Designing a minibinder against a Dendrothele bispora hydrophobin

The target was a hydrophobin from Dendrothele bispora, one of a family of small fungal proteins that assemble where water meets air or a water-repellent surface. Its binding site combined a largely nonpolar helix and loop with neighbouring strands and several acidic side chains.

Target sequence: MFNRLSTLVATIALAMAVAKAQCATGSVAECCDTTIDVTTPADPFVEIILRLLGIPASTATGSVGIDCQPGSDCGDPLCCTTAATVNIPILGGLTPVAAGCVPA

Starting binder, 65 residues in three helices: DREERRRALEAIFRNNPAGYEIVEKLVRVIVRRRRREGGSPEEVERAAEEKRDELYIKLLEELEQ

Predicted complex (target, then binder):
Amino acid sequence: MFNRLSTLVATIALAMAVAKAQCATGSVAECCDTTIDVTTPADPFVEIILRLLGIPASTATGSVGIDCQPGSDCGDPLCCTTAATVNIPILGGLTPVAAGCVPA
Amino acid sequence: DREERRRALEAIFRNNPAGYEIVEKLVRVIVRRRRREGGSPEEVERAAEEKRDELYIKLLEELEQ
């Protein structure tokens, strides 16, 4: 009798852990303070903003995360194809960013 | 006039909310950084407004090209 309840609880916990925070091969898990959606087509302001940030347009697949840290223990974990610290003068200097981000 | 430029840009963004949202998100980055550095609420608010004005000026400059 107790095995059935323990098995259900363990199975649910294991399934939740497996569903949590797995990124596709070639992507890394990131938690970012802010994300910018750069996939909105035909919005000239997005292109201008990326230029002001010094972020290449080649990152225009998905979202760009700002002030990111590796990991998935946050409210909106992301899987990103690139993560780097970039000098962004308009933001005051070195900024940990992530690019090619999709929700985890 | 700085206030006039800000009003002009906000009017343009009324039909383009993506630009407005991105500016506010970037201001939020500055707010969060200043709070982590121990800034008072007044210092953080001043930094936010200064950054918003700077971003608006630069956006208008890029749009005029």

At the centre of the site lay the target's helical Phe45, Val46, Ile48, Ile49, Leu52 and Leu53, together with its loop residues Pro89, Ile90 and Leu91. The target's strand from Asp33 to Asp37 offered backbone hydrogen bonds, and its Asp43 and Asp67 added negative charge. In the starting design, the binder's second helix ran from the nonpolar patch to the acidic edge, while its third helix covered the target's helix and Ile90.

Every structure described here, and every gain, loss or lack of change, was estimated by computation rather than measured. A script chose the mutations, and each mutant was built on and compared with the incumbent, the best design up to that point.

1. G19A+L63M improved the modelled interface and became the incumbent. In the binder's second helix, Gly19 had only grazed target Phe45, whereas the methyl group of Ala19 rested against the ring. In its third helix, Met63 kept the leucine's contact with target Phe45 but not with Ile48. Better coverage of the ring was a plausible cause, although neither mutation was tested alone.

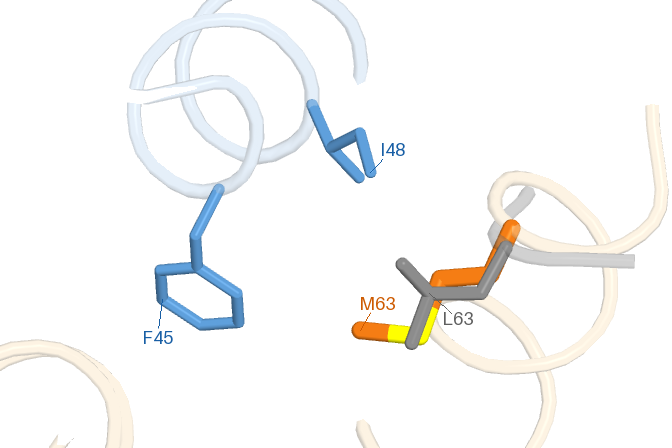
L63M beside target Phe45 and Ile48, with the old side chain gray, the new one orange and target residues blue, as in all the close-ups. Dashes in these pictures mark polar contacts in a single prediction; the discussion ignores those that don't recur across predictions.

2. With A18K+R32K the modelled interface improved again, and both mutations were kept. Binder Ala18 had had no lasting partner, but Lys18 reached from the second helix to form a salt bridge with target Asp37. Binder Lys32 preserved the arginine's hydrogen bond to the backbone of target Asp33. The added positive charge may have suited this acidic strand.

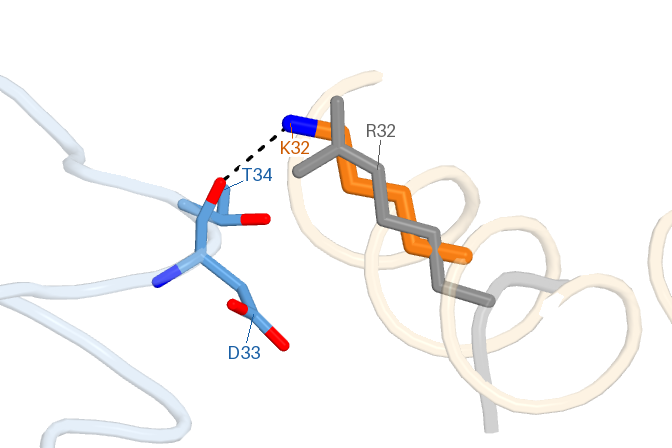
R32K with target Asp33 and Thr34.

3. I12F+K51W+E54M+K58V made the modelled interface deteriorate sharply. Binder Phe12, Met54 and Val58 touched the same target residues as their predecessors: Phe45, Ile90 and Leu52, respectively. Binder Trp51 lay against target Ile90 but gave up the lysine's hydrogen bond to its backbone, and binder Leu55 and Leu59 lost hold of target Ile90 and Leu52. The extra nonpolar side chains seemed to unsettle the third helix's fit.

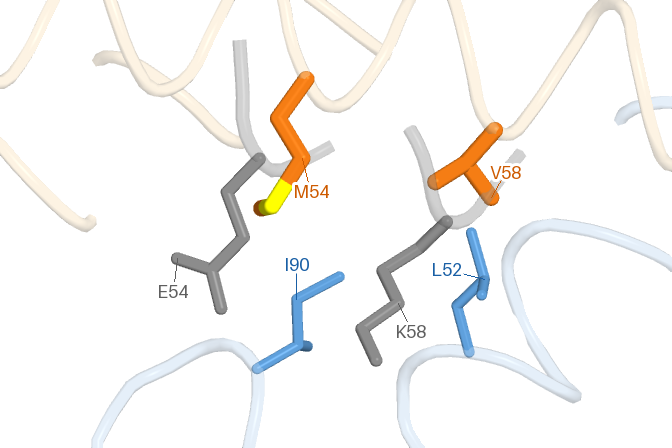
K58V and E54M near target Leu52 and Ile90.

4. Under I12T+L26Y+L59R+E62Q, the modelled interface deteriorated. Binder Leu26 had sat against target Leu53; the larger Tyr26 met target Ile36, Phe45, Ile66, Ile90 and Leu91 as the binder shifted position. Binder Arg59 paired with target Asp43, but the salt bridges to target Arg51 and Asp37 disappeared, and binder Thr12 no longer held target Phe45. The new contacts apparently did not repay those displaced.

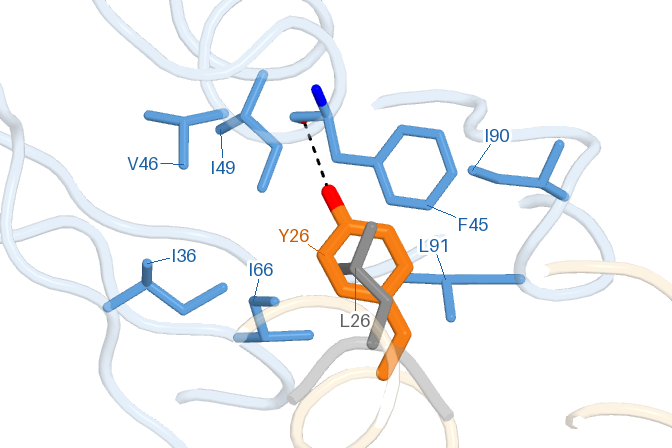
L26Y among target Ile36, Phe45, Ile66, Ile90 and Leu91.

5. N16H+K51R also caused the modelled interface to deteriorate. In the binder's first loop, His16 reproduced the asparagine's hydrogen bond to target Asp43 and its contact with target Phe45. Binder Arg51 merely brushed target Pro89 and Ile90, without the lysine's backbone hydrogen bond, and binder Lys32 lost its bond to target Asp33. Those losses may have outweighed some added nonpolar packing by the second helix.

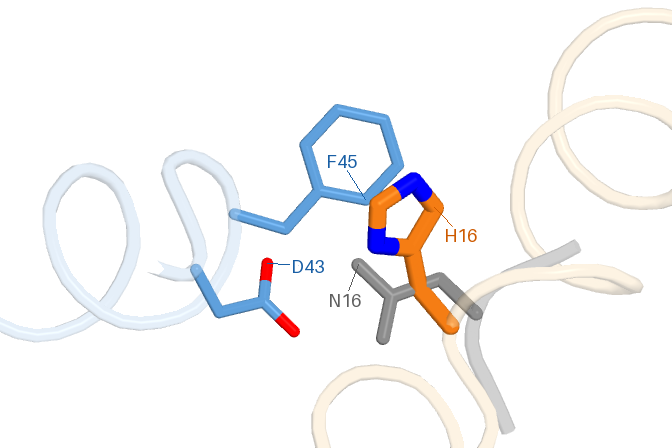
N16H next to target Asp43 and Phe45.

6. For K25L+E62P, the modelled interface deteriorated badly. Binder Leu25 still lay against target Thr34 and Ile36 but could not make the lysine's hydrogen bond to the backbone of target Thr35. Binder Pro62 retained target Ile48 while losing the glutamate's contact with target Leu52 and its salt bridge to target Arg51. Proline lacks a backbone amide hydrogen, so it may also have disturbed the end of the third helix.

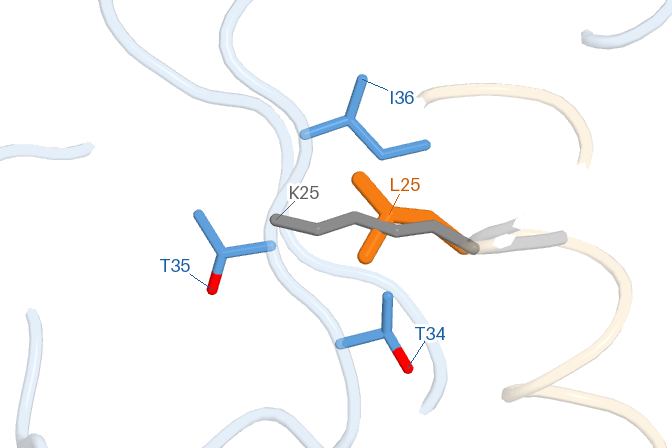
K25L alongside target Thr34, Thr35 and Ile36.

7. N16H+I30E+K51R+M63H improved the modelled interface and took over as incumbent. Binder His16 kept the hydrogen bond to target Asp43 and now nestled against Asp43, Pro44 and Phe45. Binder Arg51 traded the lysine's hydrogen bond for packing against target Ile90 and Leu91. Both mutations had appeared in mutant 5, so adding I30E+M63H made the difference. That pair's own contacts did not explain why: binder position 30 still had no stable partner, and His63 touched target Phe45 as methionine had.

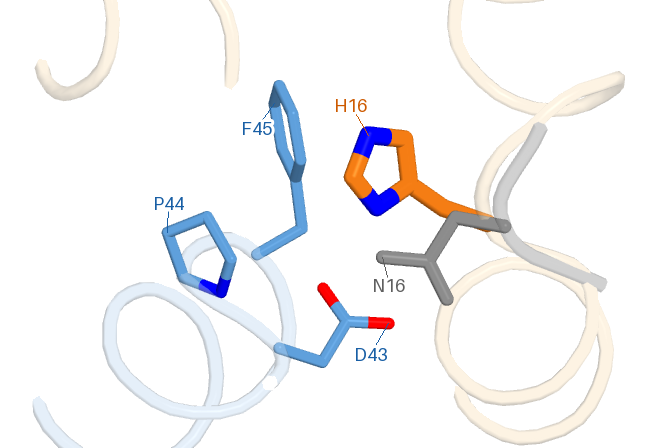
N16H with target Asp43, Pro44 and Phe45.

8. A19E+R51Q brought a severe deterioration of the modelled interface. The binder could not be placed reliably, so its new contacts were unknown. Binder Ala19 had sat against target Phe45, near Asp43, where a larger, negative side chain would probably be unwelcome. Replacing binder Arg51 also put its packing against the target's loop at risk.

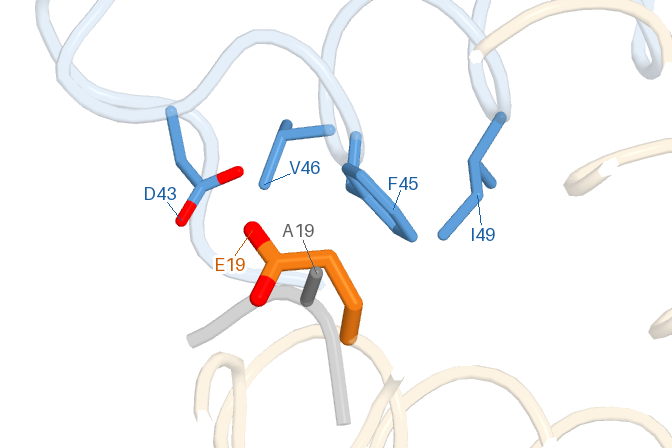
A19E shown with target Asp43, Phe45, Val46 and Ile49.

9. After I22E+L26I+K32N, the modelled interface deteriorated. Binder Ile22 had fitted among target Ile36, Val46 and Ile49; with the binder now displaced, Glu22 lay near the like-charged target Asp43. Binder position 26 exchanged target Leu53 and Leu91 for Phe45 and Ile90, while binder Asn32 added a hydrogen bond to target Thr34. Putting a charge in place of a nonpolar anchor was the likeliest cost.

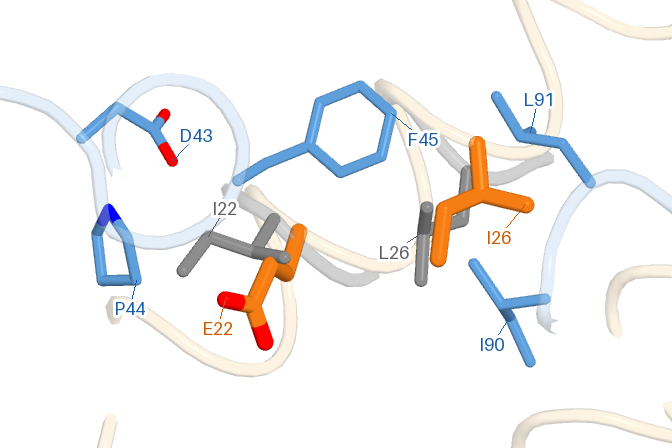
I22E and L26I with target Asp43, Phe45, Ile90 and Leu91, the old binder laid onto the new pose.

10. A19S+K32R led the modelled interface to deteriorate steeply. The contacts gave little explanation. Binder Ser19 kept target Phe45 and gained a hydrogen bond to target Asp43, and binder Arg32 added a salt bridge to target Asp33 and a hydrogen bond to target Thr34. Only binder Ile22's contact with target Val46 was lost. More polar bonds did not guarantee a better prediction.

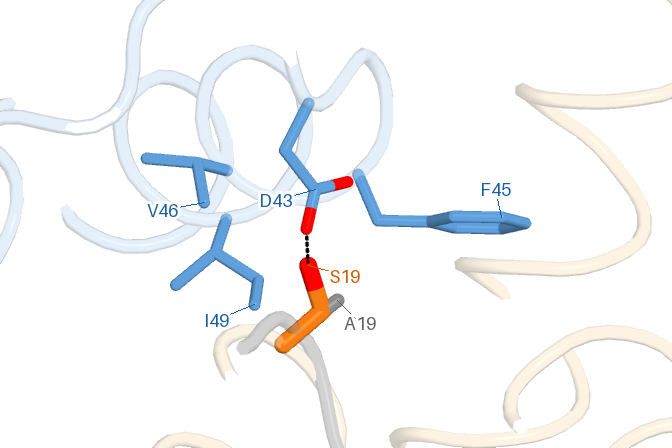
A19S near target Asp43, Phe45, Val46 and Ile49.

11. With L26Y+V29H+E62Y, the modelled interface deteriorated greatly, and no dependable arrangement of the complex emerged. In the incumbent, binder Leu26 had met target Leu53 and Leu91, binder Val29 had met target Thr34 and Ile66, and binder Glu62 had paired with target Arg51. The rings may have been too bulky for these places, and tyrosine could not supply the glutamate's charge.

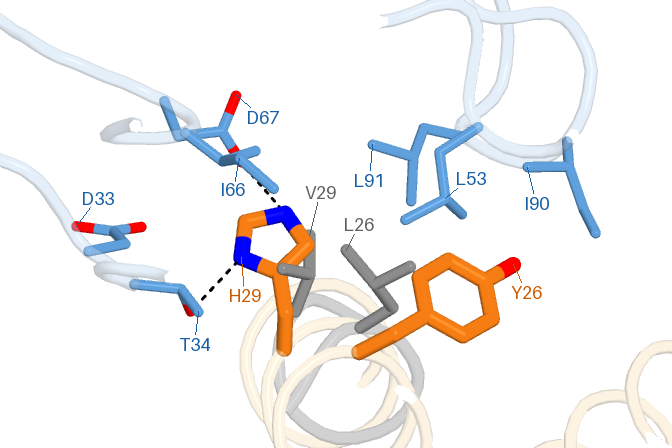
V29H and L26Y shown with target Thr34, Leu53, Ile66 and Leu91.

12. K25Y+R51D produced a large deterioration in the modelled interface. The binder moved, and its Tyr25 lay against target Asp33 and Thr34 without the lysine's hydrogen bond to target Thr35. Binder Asp51 lost the arginine's grip on target Ile90 and Leu91, and binder Lys18 parted from target Asp37. Both mutations made the binder more negative, which probably suited this acidic site poorly.

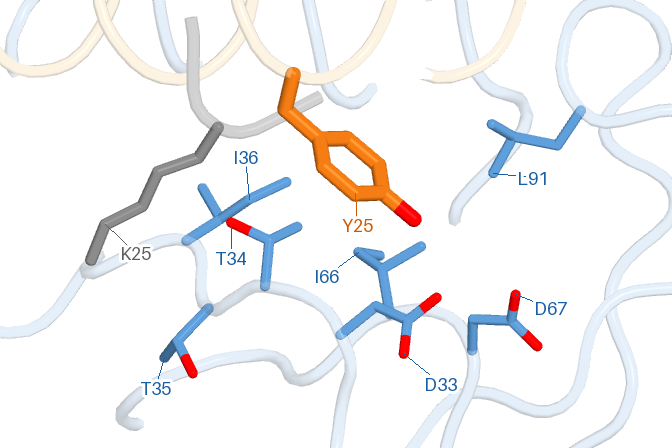
K25Y beside the target strand from Asp33 to Ile36.

13. The mutant A19V+E54K+K58F+H63I saw the modelled interface deteriorate. Binder Val19 and Ile63 both stayed on target Phe45. However, binder Lys54 scarcely reached target Ile90, which the glutamate had leaned on, and binder Phe58 kept target Leu52 but let go of Ile90. Contacts from other binder residues to target Pro44, Ile48 and Leu91 also lapsed, suggesting a generally looser fit.

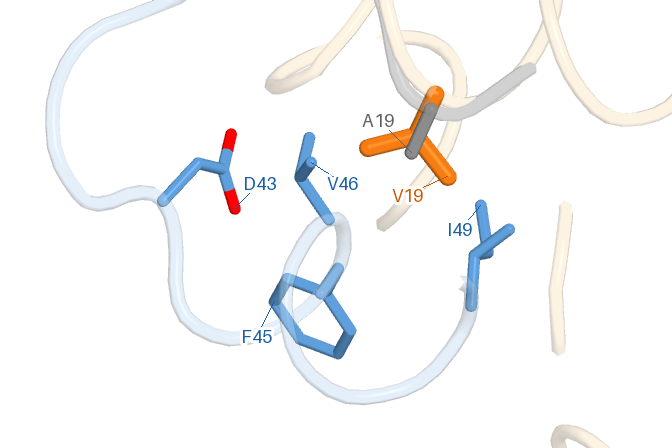
A19V with target Asp43, Phe45, Val46 and Ile49.

14. E54I+Y56E improved the modelled interface, and both third-helix mutations were carried forward. Binder Ile54 took over the glutamate's contact with target Ile90, plausibly a better match for a nonpolar partner. Binder position 56 had no persistent target contact before or after, though an indirect effect remained possible. Elsewhere, binder Lys18, Leu59 and Glu62 gained contacts with target Val46, Phe45 and Leu52, respectively.

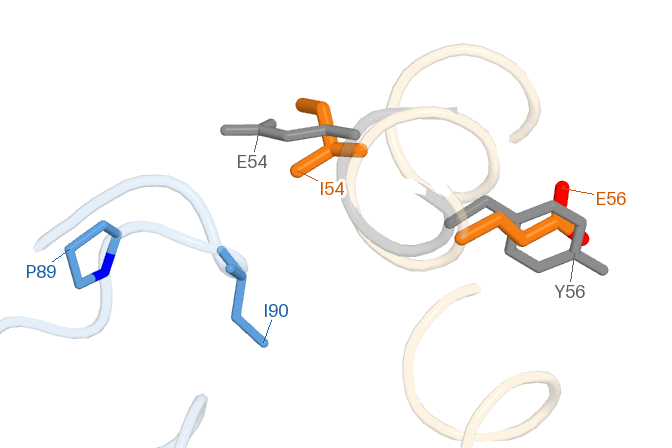
E54I and Y56E with target Pro89 and Ile90.

15. On introducing I12H+L55I, the modelled interface deteriorated. Binder His12 still touched target Phe45, now joined by binder Phe13, and binder Ile55 still touched target Ile90, so the contacts offered no clear reason. The more polar histidine may have covered the ring less well than isoleucine.

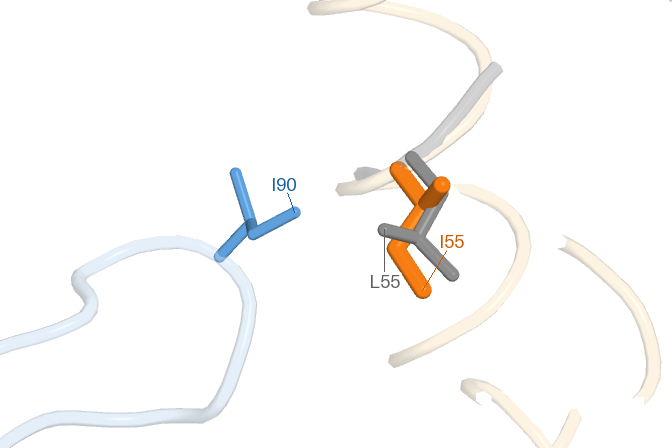
L55I next to target Ile90.

16. I22S+R36G+L55E+K58E made the modelled interface deteriorate drastically, leaving the binder's placement uncertain. The mutations removed binder Ile22 from its nonpolar cluster and eliminated binder Arg36, which had bridged to target Asp33 and Asp67. They also put glutamates where binder Leu55 and Lys58 had covered target Ile90. Any of these changes could have contributed.

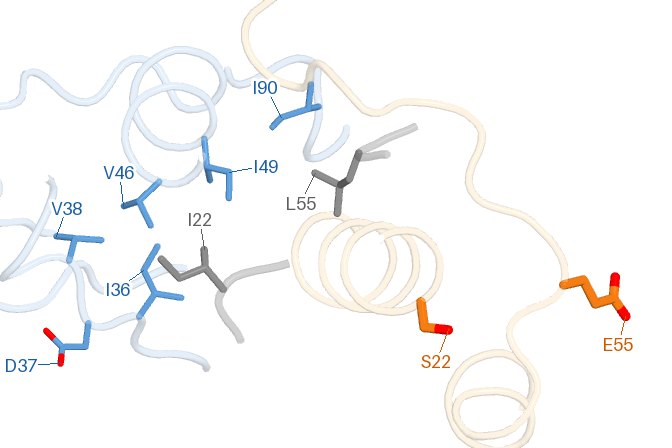
I22S and L55E with target Ile36, Val46, Ile49 and Ile90, the mutant laid onto the earlier design's pose.

17. With A19E+K32R+R33K+R51E, the modelled interface again deteriorated heavily. Binder Arg32 swapped a backbone hydrogen bond for a salt bridge at target Asp33, and the shorter binder Lys33 lost the arginine's bridge to target Asp67. Binder Glu51 retained only packing against target Ile90. Binder Glu19 still touched target Phe45, but binder His16 came away from target Asp43. As in mutant 8, added negative charge near the acidic rim was a reasonable suspect.

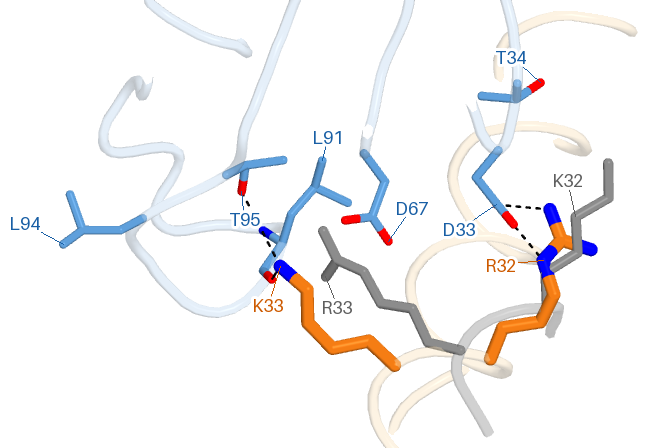
R33K and K32R near target Asp33, Asp67, Leu91 and Thr95.

18. L9I+L55I+K58Y yielded an improved modelled interface and a new incumbent. Binder Tyr58 kept the lysine's contacts with target Leu52 and Ile90 and extended to Pro89. Binder Ile9 made no lasting contact, Ile55 only skimmed target Ile90, and Ile54 lost it. Aromatic rings often stack well against proline, so the tyrosine may have compensated, although its effect was not isolated. The phenylalanine in mutant 13 had not engaged this loop.

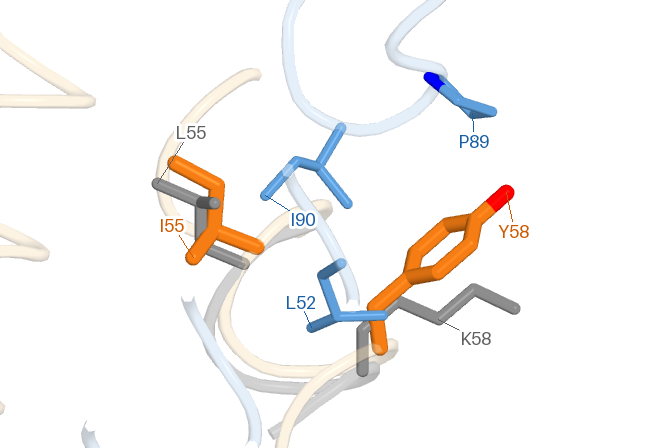
K58Y and L55I beside target Leu52, Pro89 and Ile90.

19. R28Y+G39A+V44I left the modelled interface essentially unchanged, and the incumbent stayed. These binder positions, in the second helix, the following loop and the third helix, made no sustained contact with the target before or after, consistent with the neutral result.

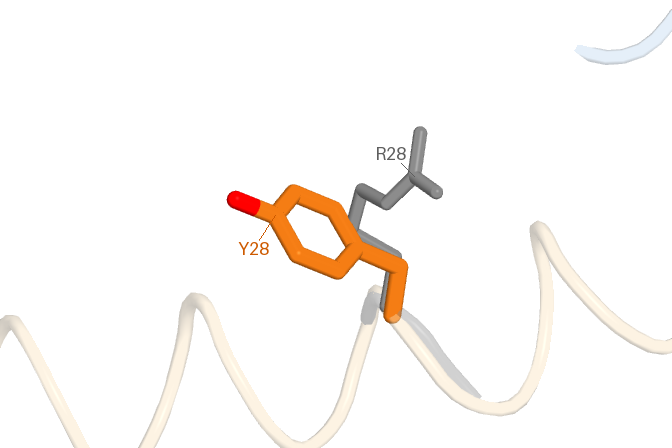
R28Y, with no target residue close enough to be drawn.

The best design overall was mutant 18, whose modelled interface was confidently predicted and greatly improved over the start. It carried L9I+N16H+A18K+G19A+I30E+R32K+K51R+E54I+L55I+Y56E+K58Y+L63H.

Final binder sequence: DREERRRAIEAIFRNHPKAYEIVEKLVRVEVKRRRREGGSPEEVERAAEERRDIIEIYLLEEHEQ

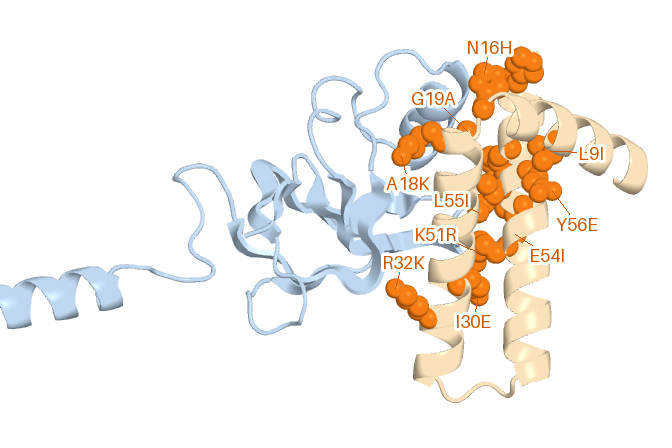
The final complex, with the target pale blue, the binder pale orange and side chains that differ from the start as orange spheres.

Because mutations always came in groups, the preferences at single positions remained inferences. The predictions favored an aliphatic core on the binder's second helix: Ile22 against target Ile36, Val46 and Ile49, Leu26 against target Leu53 and Leu91, and Val29 against target Thr34 and Ile66. They also favored surrounding target Phe45 with binder Ile12, His16, Ala19, Leu59 and His63, with His16 hydrogen-bonded to target Asp43. Binder position 19 appeared to need a small nonpolar side chain, since every mutant with serine, valine or glutamate there fell behind.

Around that core, the predictions favored long, positive side chains. Binder Lys25, Lys32, Arg33 and Arg51 hydrogen-bonded to the target's backbone, while binder Arg33 and Arg36 paired with its aspartates. Binder Lys18 ended against target Val46, without its earlier salt bridge. On the third helix, the favored design used Tyr58 to span target Leu52, Pro89 and Ile90, and Glu62 to meet the target's own Arg51.

The predictions disfavored mutants that put rings at binder positions 26 and 29, polar residues at 22, acids at 19 or 51, or proline at 62, as well as those that removed binder Lys25. Added acids were carried forward only at binder positions 30 and 56, which had no stable contact with the target.